Reading an antibody interface on acylphosphatase

A cysteine sits in a strand of this acylphosphatase from Oscillospiraceae, between an aspartate and a lysine. That strand, a neighboring helix and the stretch near the N-terminus make up the site for an antibody Fv. Every structure and outcome here is a model's prediction, and none has been checked by experiment.

Target sequence: MPAASFLKDVYKIMRYRVKVTGMVQGVGFRYYVSQSAANLGLTGWVKNQWDASVSLEVQGSACKLEQFLKEVQYGNAFAQVDALDCKKIAEQPGESRFEIIR

Starting design: VH: EVQLQQSGAELVRPGALVKLSCKASGFTDTSNDMHWVKQRPEQGLEWIGRIGSNKILRIYDPKFQGKASITADTSSNTAYLQLSSLTSEDTAVYYCARDIFIDGVYFIEYWGQGTSVTVSS VL: DIQMTQSPASLSVSVGETVTITCRASENIGLQLAWYQQKQGKSPQLLVYAASKLADGVPSRFSGSGSGTQYSLKINSLQSEDFGNYYCQHVFPWDPITFGGGTKLEIK

Numbering runs sequentially along each chain, rather than by an antibody scheme. Binder residues are marked VH or VL, and unmarked residues belong to the target. At the start, VH CDR-H2 and the framework after it pair backbone to backbone with Leu84 and Cys86, while the VL loops reach the helix and the N-terminal stretch. Each trial alters the working design, meaning the best one so far.

1. Q: Does VL W94M raise, lower or preserve predicted binding? A: It raises it. In CDR-L3, VL Trp94 rests against Met14, Ala62 and Glu66, and its backbone hydrogen-bonds to Tyr16. Methionine keeps all of this and adds side-chain contact with Tyr16 and Leu69. A flexible hydrophobic chain probably fits between strand and helix better than a rigid ring. The mutation is carried forward.

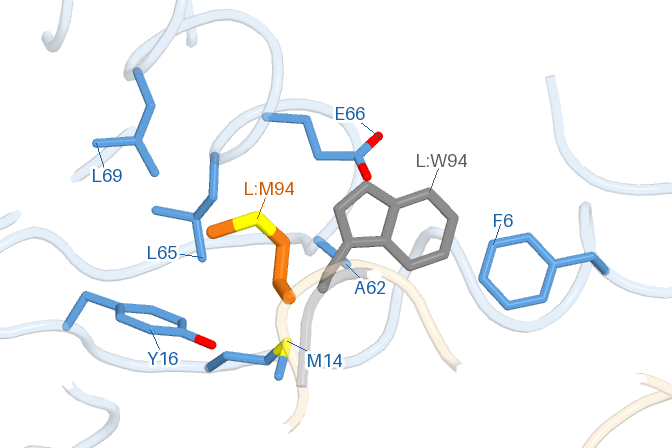
VL W94M near Met14, Tyr16, Ala62, Glu66 and Leu69, with the old side chain gray, the new one orange and target residues blue. These views use one predicted model apiece and draw its polar contacts as dashes; the text goes by what most predictions agree on, which may be fewer bonds.

2. Q: How is predicted binding affected by VH I102R + VL D95E? A: Very positively. VL Glu95 keeps the aspartate's salt bridges to Lys12 and Lys88, and its longer chain now lies against both lysines as well as Met14. VL Asp1 also gains a bridge to Lys88. VH 102, in CDR-H3, makes no lasting contact before or after. The glutamate's reach is the visible explanation, but the credit cannot be divided. Both mutations join the working design.

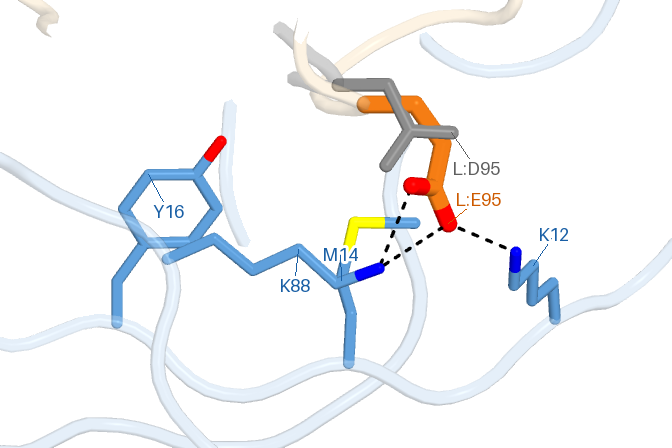
VL D95E with Lys12, Met14, Tyr16 and Lys88.

3. Q: Is the VL F92P variant predicted to bind more strongly or more weakly than the working design? A: Much more weakly. VL Phe92 in CDR-L3 leans on Val10 and Lys12, whereas proline finds no stable partner. VH Ile59 also loses touch with Cys86. Beyond removing the ring, proline restricts the backbone and may distort the loop. It is not kept.

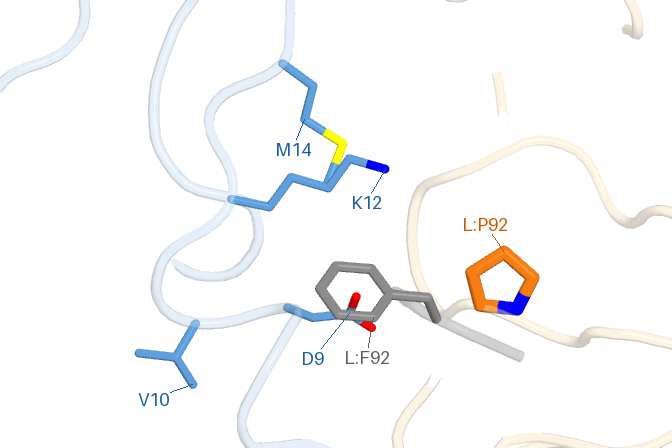
VL F92P with Asp9, Val10, Lys12 and Met14.

4. Q: Where does VH L57G + R58Q land relative to the working design? A: Far below it in the prediction. VH Leu57 covers Leu84, while VH Arg58 forms backbone hydrogen bonds with Leu84 and Cys86 and a salt bridge with Asp85. The variant cannot be placed reliably on the target. Glycine may loosen the paired strand, and glutamine lacks the charge, so either could be responsible. Both are dropped.

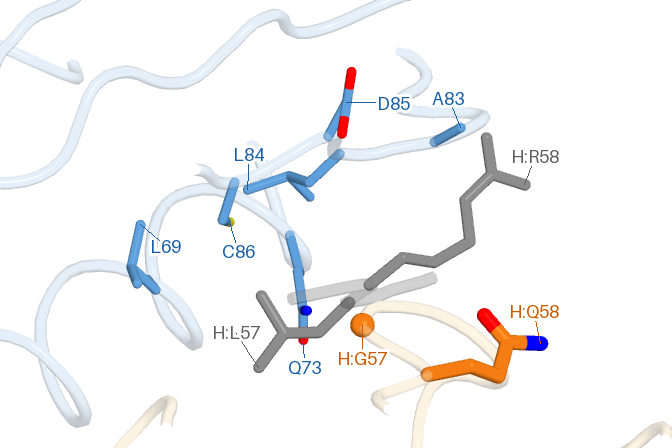
VH L57G + R58Q with Leu69, Gln73, Leu84, Asp85 and Cys86.

5. Q: Does VH G104I + VL N28V raise, lower or preserve computed binding? A: It lowers it. VH Ile104 reaches Pro2, where glycine had no regular contact. VL 28 in CDR-L1 goes from grazing Val10 to grazing Lys8 and Asp9. Elsewhere, VL Asp1 loses its bridge to Lys88, and VL Phe92 trades Val10 for Asp9. The new contact apparently fails to offset these shifts, and neither mutation is kept.

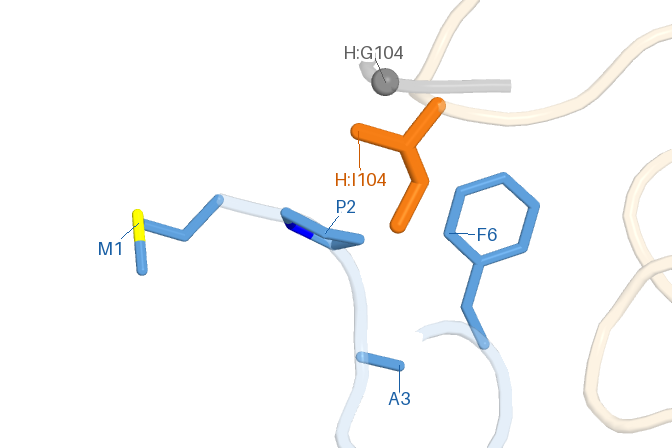
VH G104I with Met1, Pro2, Ala3 and Phe6.

6. Q: How is modelled binding affected by VH N54L + VL F92M? A: It isn't, really. VH Leu54 replaces a hydrogen bond to Gln73 with packing against Gln73 and Tyr74. VL Met92 gives up the ring's contacts with Val10 and Lys12. The binder shifts, bringing VH Arg58 against Ala83 and Asp85. Gains and losses may cancel, which hints that proline's cost at VL 92 involves more than the missing ring. The working design stands.

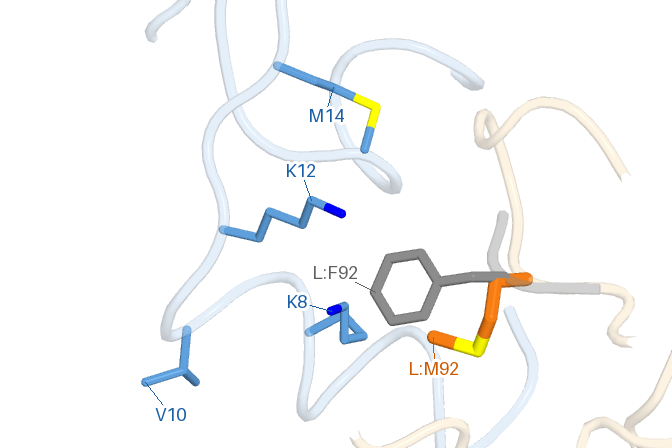
VL F92M with Lys8, Val10, Lys12 and Met14.

7. Q: Which better describes VH I56W + VL N28Q, a stronger predicted binder or a weaker one? A: A far weaker one. VH Ile56 nestles against Gln73, Asp82 and Ala83 while its backbone bonds to Leu84. VL Asn28 only brushes Val10. No dependable binding arrangement emerges for the variant. Tryptophan may be a poor fit beside the strand, although the glutamine's share is unknown. Neither is retained.

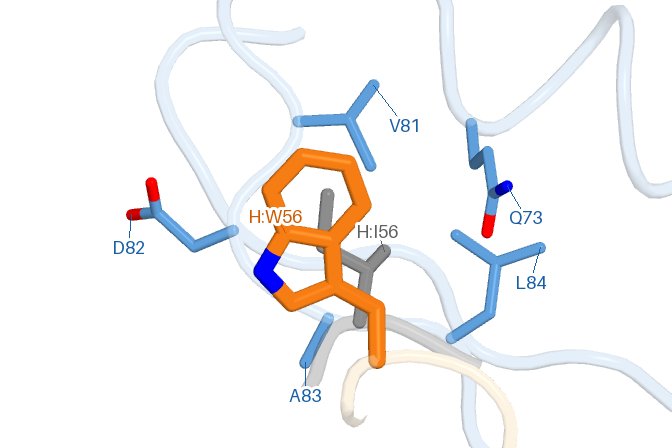
VH I56W with Gln73, Val81, Asp82, Ala83 and Leu84.

8. Q: Where does VH R58Q + VL L31W land relative to the working design? A: Far below it, with no trustworthy predicted placement. Glutamine cannot reproduce the salt bridge from VH Arg58 to Asp85, and tryptophan adds bulk where VL Leu31 of CDR-L1 meets Leu7. Two sharp declines now share VH R58Q, which casts suspicion on it without isolating it. The pair is set aside.

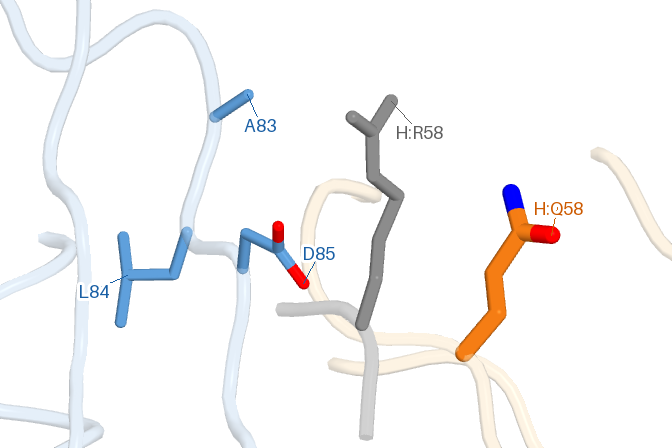
VH R58Q with Ala83, Leu84 and Asp85.

9. Q: Does VL P93G + M94V raise, lower or preserve expected binding? A: It lowers it sharply. VL Val94 keeps the backbone bond to Tyr16 and still touches Met14, Tyr16 and Glu66, but loses methionine's contacts with Ala62 and Leu69. VL Pro93 only skims the target, as does glycine. A shorter side chain and a floppier CDR-L3 could both contribute. Neither goes forward.

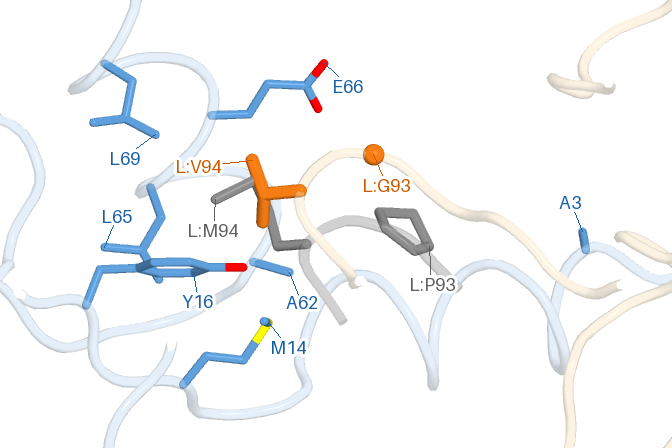
VL P93G + M94V with Met14, Tyr16, Ala62, Glu66 and Leu69.

10. Q: How is predicted binding affected by VH L57I + VL V91Y? A: Positively. VH Leu57 touches Leu84, whereas isoleucine meets the helix at Leu69, Lys70 and Gln73. VH Ile56 picks up Leu84, and VH Arg58 settles against Ala83 and Asp85. VL 91 has no persistent contact in either form, though VL Phe92 loses Val10 and Lys12 and VL Met94 loses Met14. Isoleucine favors strand conformations and may seat CDR-H2 better, but tyrosine could act indirectly. Both are carried forward.

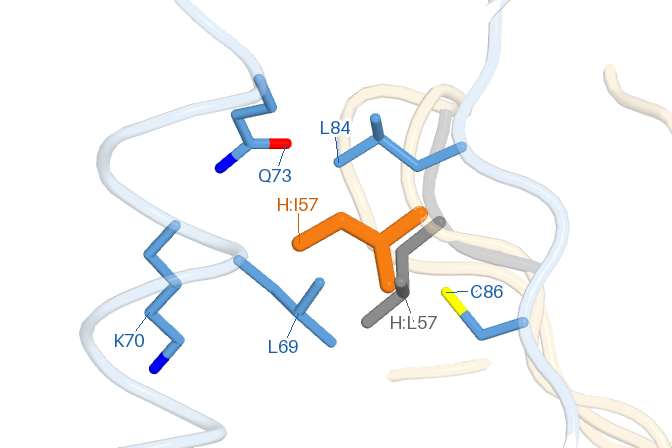
VH L57I with Leu69, Lys70, Gln73, Leu84 and Cys86.

11. Q: Is VH N54I + R58K expected to be a stronger binder than the working design or a weaker one? A: A much weaker one, and its position on the target is uncertain. Isoleucine cannot make the hydrogen bond from VH Asn54 to Gln73. Lysine keeps the charge of VH Arg58 but lacks its flat, multiply bonding tip. Since leucine at VH 54 is tolerated in trial 6, lysine is the likelier cause, though that remains an inference. Both are discarded.

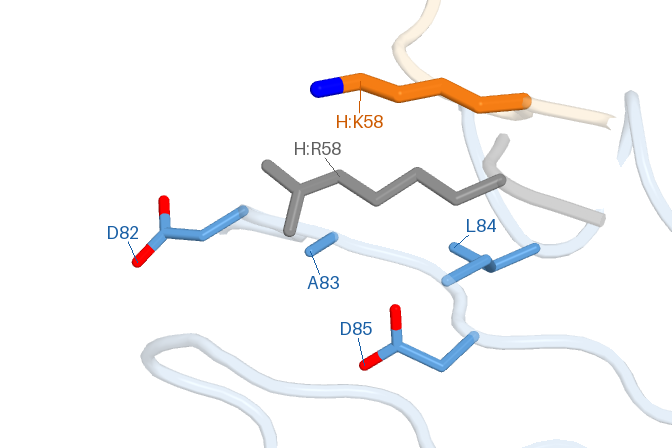
VH R58K with Asp82, Ala83, Leu84 and Asp85.

12. Q: Where does VL E27W + G30D land relative to the working design? A: On par in the prediction. In CDR-L1, VL Trp27 still lies against Lys12 but forfeits the glutamate's salt bridge. VL Asp30 contacts Val10, where glycine only brushed Phe6, Leu7 and Lys8. Other VL residues gain contact with Lys12 and Met14, while CDR-H2 loses some packing. The bridge seems dispensable in this combination. The working design is unchanged.

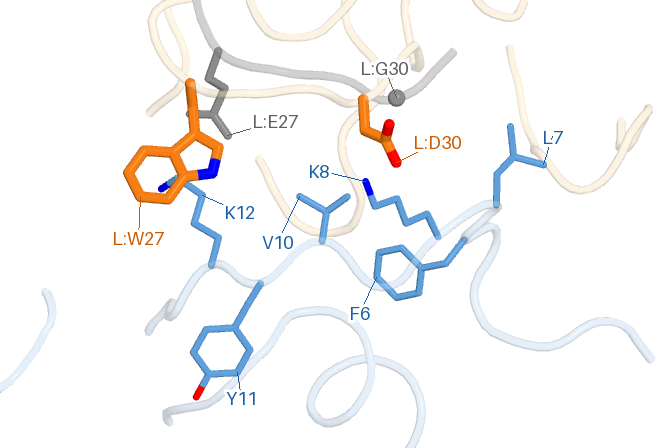
VL E27W + G30D with Phe6, Leu7, Lys8, Val10 and Lys12.

13. Q: Does VL E95D raise, lower or preserve modelled binding? A: It preserves it. In the current working design, VL Glu95 bridges to Lys8 and touches Met14. Aspartate loses Met14 but bridges to Lys8, Lys12 and Lys88. Either acid seems to suit this lysine cluster, so the gain in trial 2 cannot simply be assigned to glutamate's length. VL Glu95 stays.

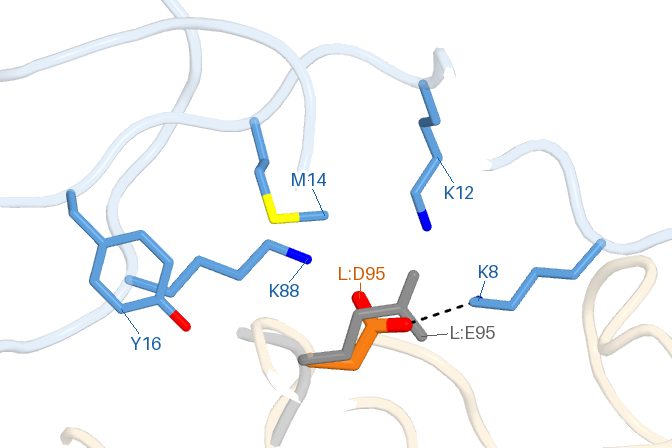
VL E95D with Lys8, Lys12, Met14 and Lys88.

14. Q: How is computed binding affected by VH I56H + VL E27N? A: Very negatively, and the model finds no convincing complex. Histidine puts a polar ring where VH Ile56 fits against Gln73, Asp82, Ala83 and Leu84. Asparagine removes the charge that VL Glu27 offers Lys12. Trial 12 loses that bridge without evident cost, so histidine is the more plausible cause. Neither is adopted.

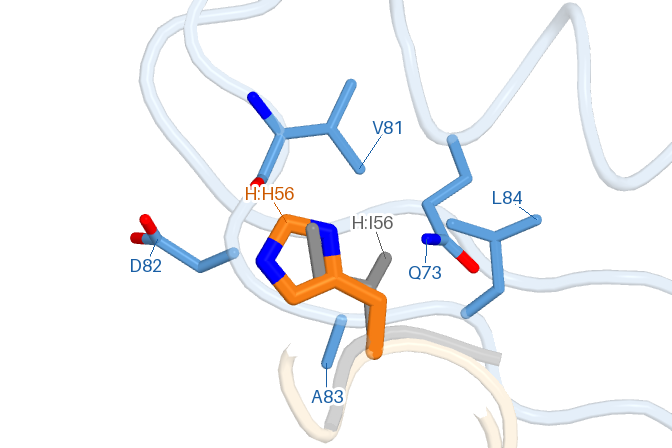
VH I56H with Gln73, Val81, Asp82, Ala83 and Leu84.

15. Q: Which better describes VH I56F, a stronger predicted binder or a weaker one? A: A far weaker one. Phenylalanine keeps the backbone bond to Leu84 and the contacts with Gln73 and Asp82, but no longer fits against Ala83 or Leu84. VH Arg58 also loses Ala83, and the VL contacts rearrange. This single mutation suggests that the spot needs isoleucine's compact, branched shape, consistent with the tryptophan and histidine variants. VH Ile56 stays.

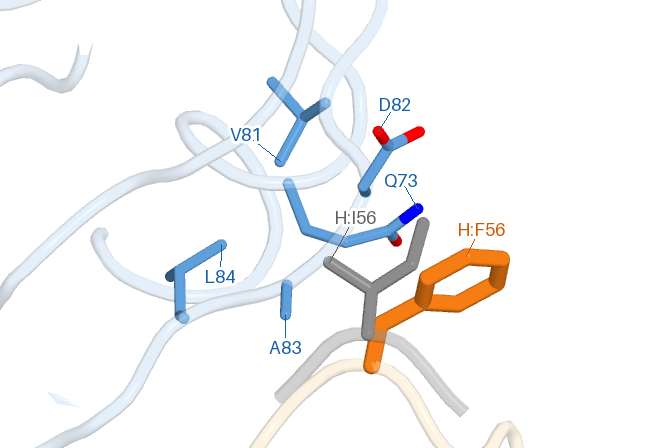
VH I56F with Gln73, Val81, Asp82, Ala83 and Leu84.

16. Q: Where does VH I59L + VL M94V land relative to the working design? A: Far below it in predicted binding. VH Leu59 in CDR-H2 touches Tyr16 and Cys86 just as isoleucine does. VL Val94 keeps its backbone bond and its contacts with Ala62 and Glu66, but its side chain falls short of Tyr16, Leu65 and Leu69. As in trial 9, valine appears to underfill this patch, though again it is not changed alone. Both are left behind.

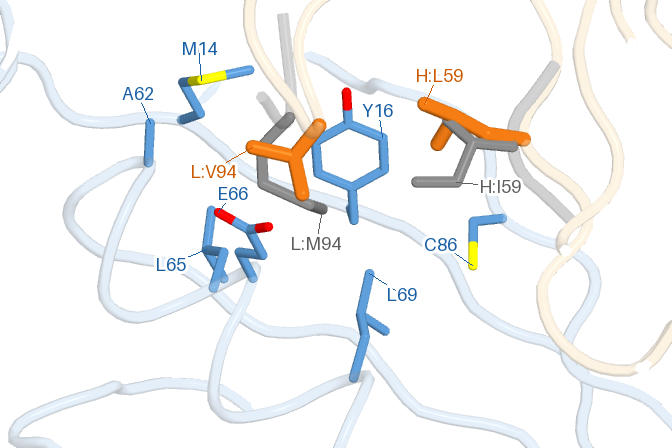
VH I59L + VL M94V with Tyr16, Ala62, Leu65, Glu66, Leu69 and Cys86.

17. Q: Does VH R58M + VL N28V raise, lower or preserve predicted binding? A: It lowers it greatly, leaving no reliable placement. Methionine offers length but no charge for Asp85. In this working design, VL Asn28 hydrogen-bonds to the backbone of Ala4, Ser5 and Leu7, which valine's side chain cannot do. Either loss could matter, and neither mutation is kept.

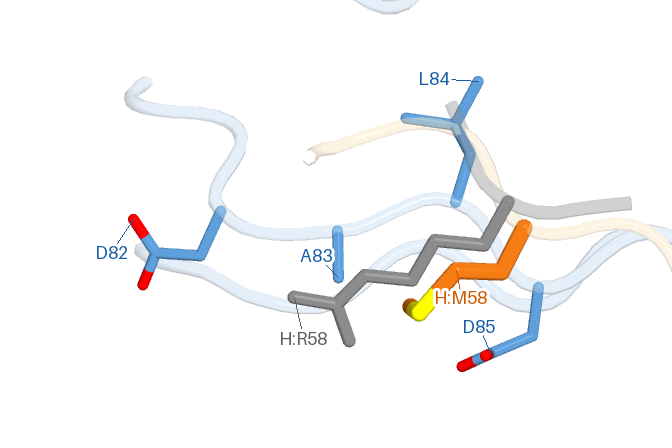
VH R58M with Asp82, Ala83, Leu84 and Asp85.

18. Q: How is expected binding affected by VH R58V? A: Very negatively. Valine preserves the backbone bonds to Leu84 and Cys86, but loses the salt bridge to Asp85 and the packing against Ala83 and Asp85. VH Ile56 also slips off Leu84, and VH Ile57 trades Lys70 for Leu84. With only one residue changed, the arginine side chain appears important beyond the backbone pairing. VH Arg58 stays.

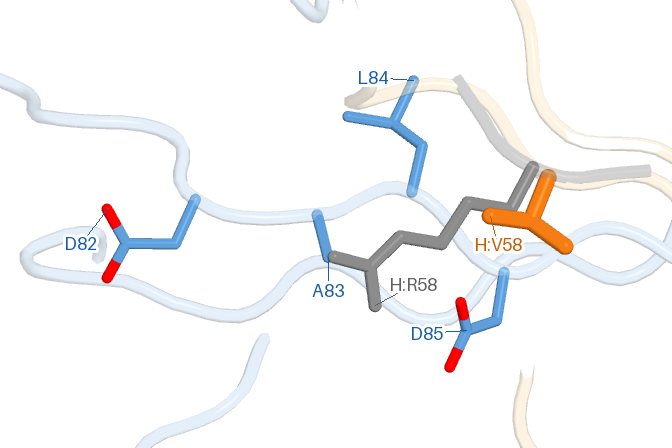
VH R58V with Asp82, Ala83, Leu84 and Asp85.

The best design overall comes from trial 10 and carries VH L57I + I102R and VL V91Y + W94M + D95E. It is predicted to bind far better than the start, with a confidently modelled interface.

Final design: VH: EVQLQQSGAELVRPGALVKLSCKASGFTDTSNDMHWVKQRPEQGLEWIGRIGSNKIIRIYDPKFQGKASITADTSSNTAYLQLSSLTSEDTAVYYCARDIFRDGVYFIEYWGQGTSVTVSS VL: DIQMTQSPASLSVSVGETVTITCRASENIGLQLAWYQQKQGKSPQLLVYAASKLADGVPSRFSGSGSGTQYSLKINSLQSEDFGNYYCQHYFPMEPITFGGGTKLEIK

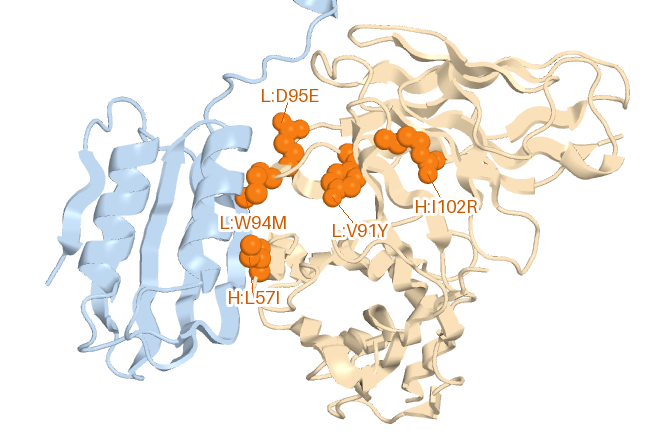
The whole final complex, with the target pale blue, the binder pale orange and side chains that differ from the start as orange spheres.

The predictions favor a binder that pairs its backbone with Leu84 and Cys86 and supports that pairing with well-fitted side chains. They favor isoleucine at VH 56, against Gln73 and Asp82 to Leu84, and arginine at VH 58, facing Asp85. Isoleucine at VH 57 adds contact with the helix, although its benefit is seen only together with VL Tyr91.

On the VL side, the models prefer a long, flexible hydrophobic residue at VL 94, reaching Tyr16, Ala62, Leu65 and Leu69. Either acid serves at VL 95, near Lys8, Lys12 and Lys88. VH 54 and VL 27 and 30 appear more forgiving, at least in some combinations.

The predictions argue against rings at VH 56, any tested replacement of VH Arg58, and proline at VL 92. Valine at VL 28 or 94 and glycine at VH 57 or VL 93 also look unfavorable, though that evidence comes only from paired mutations.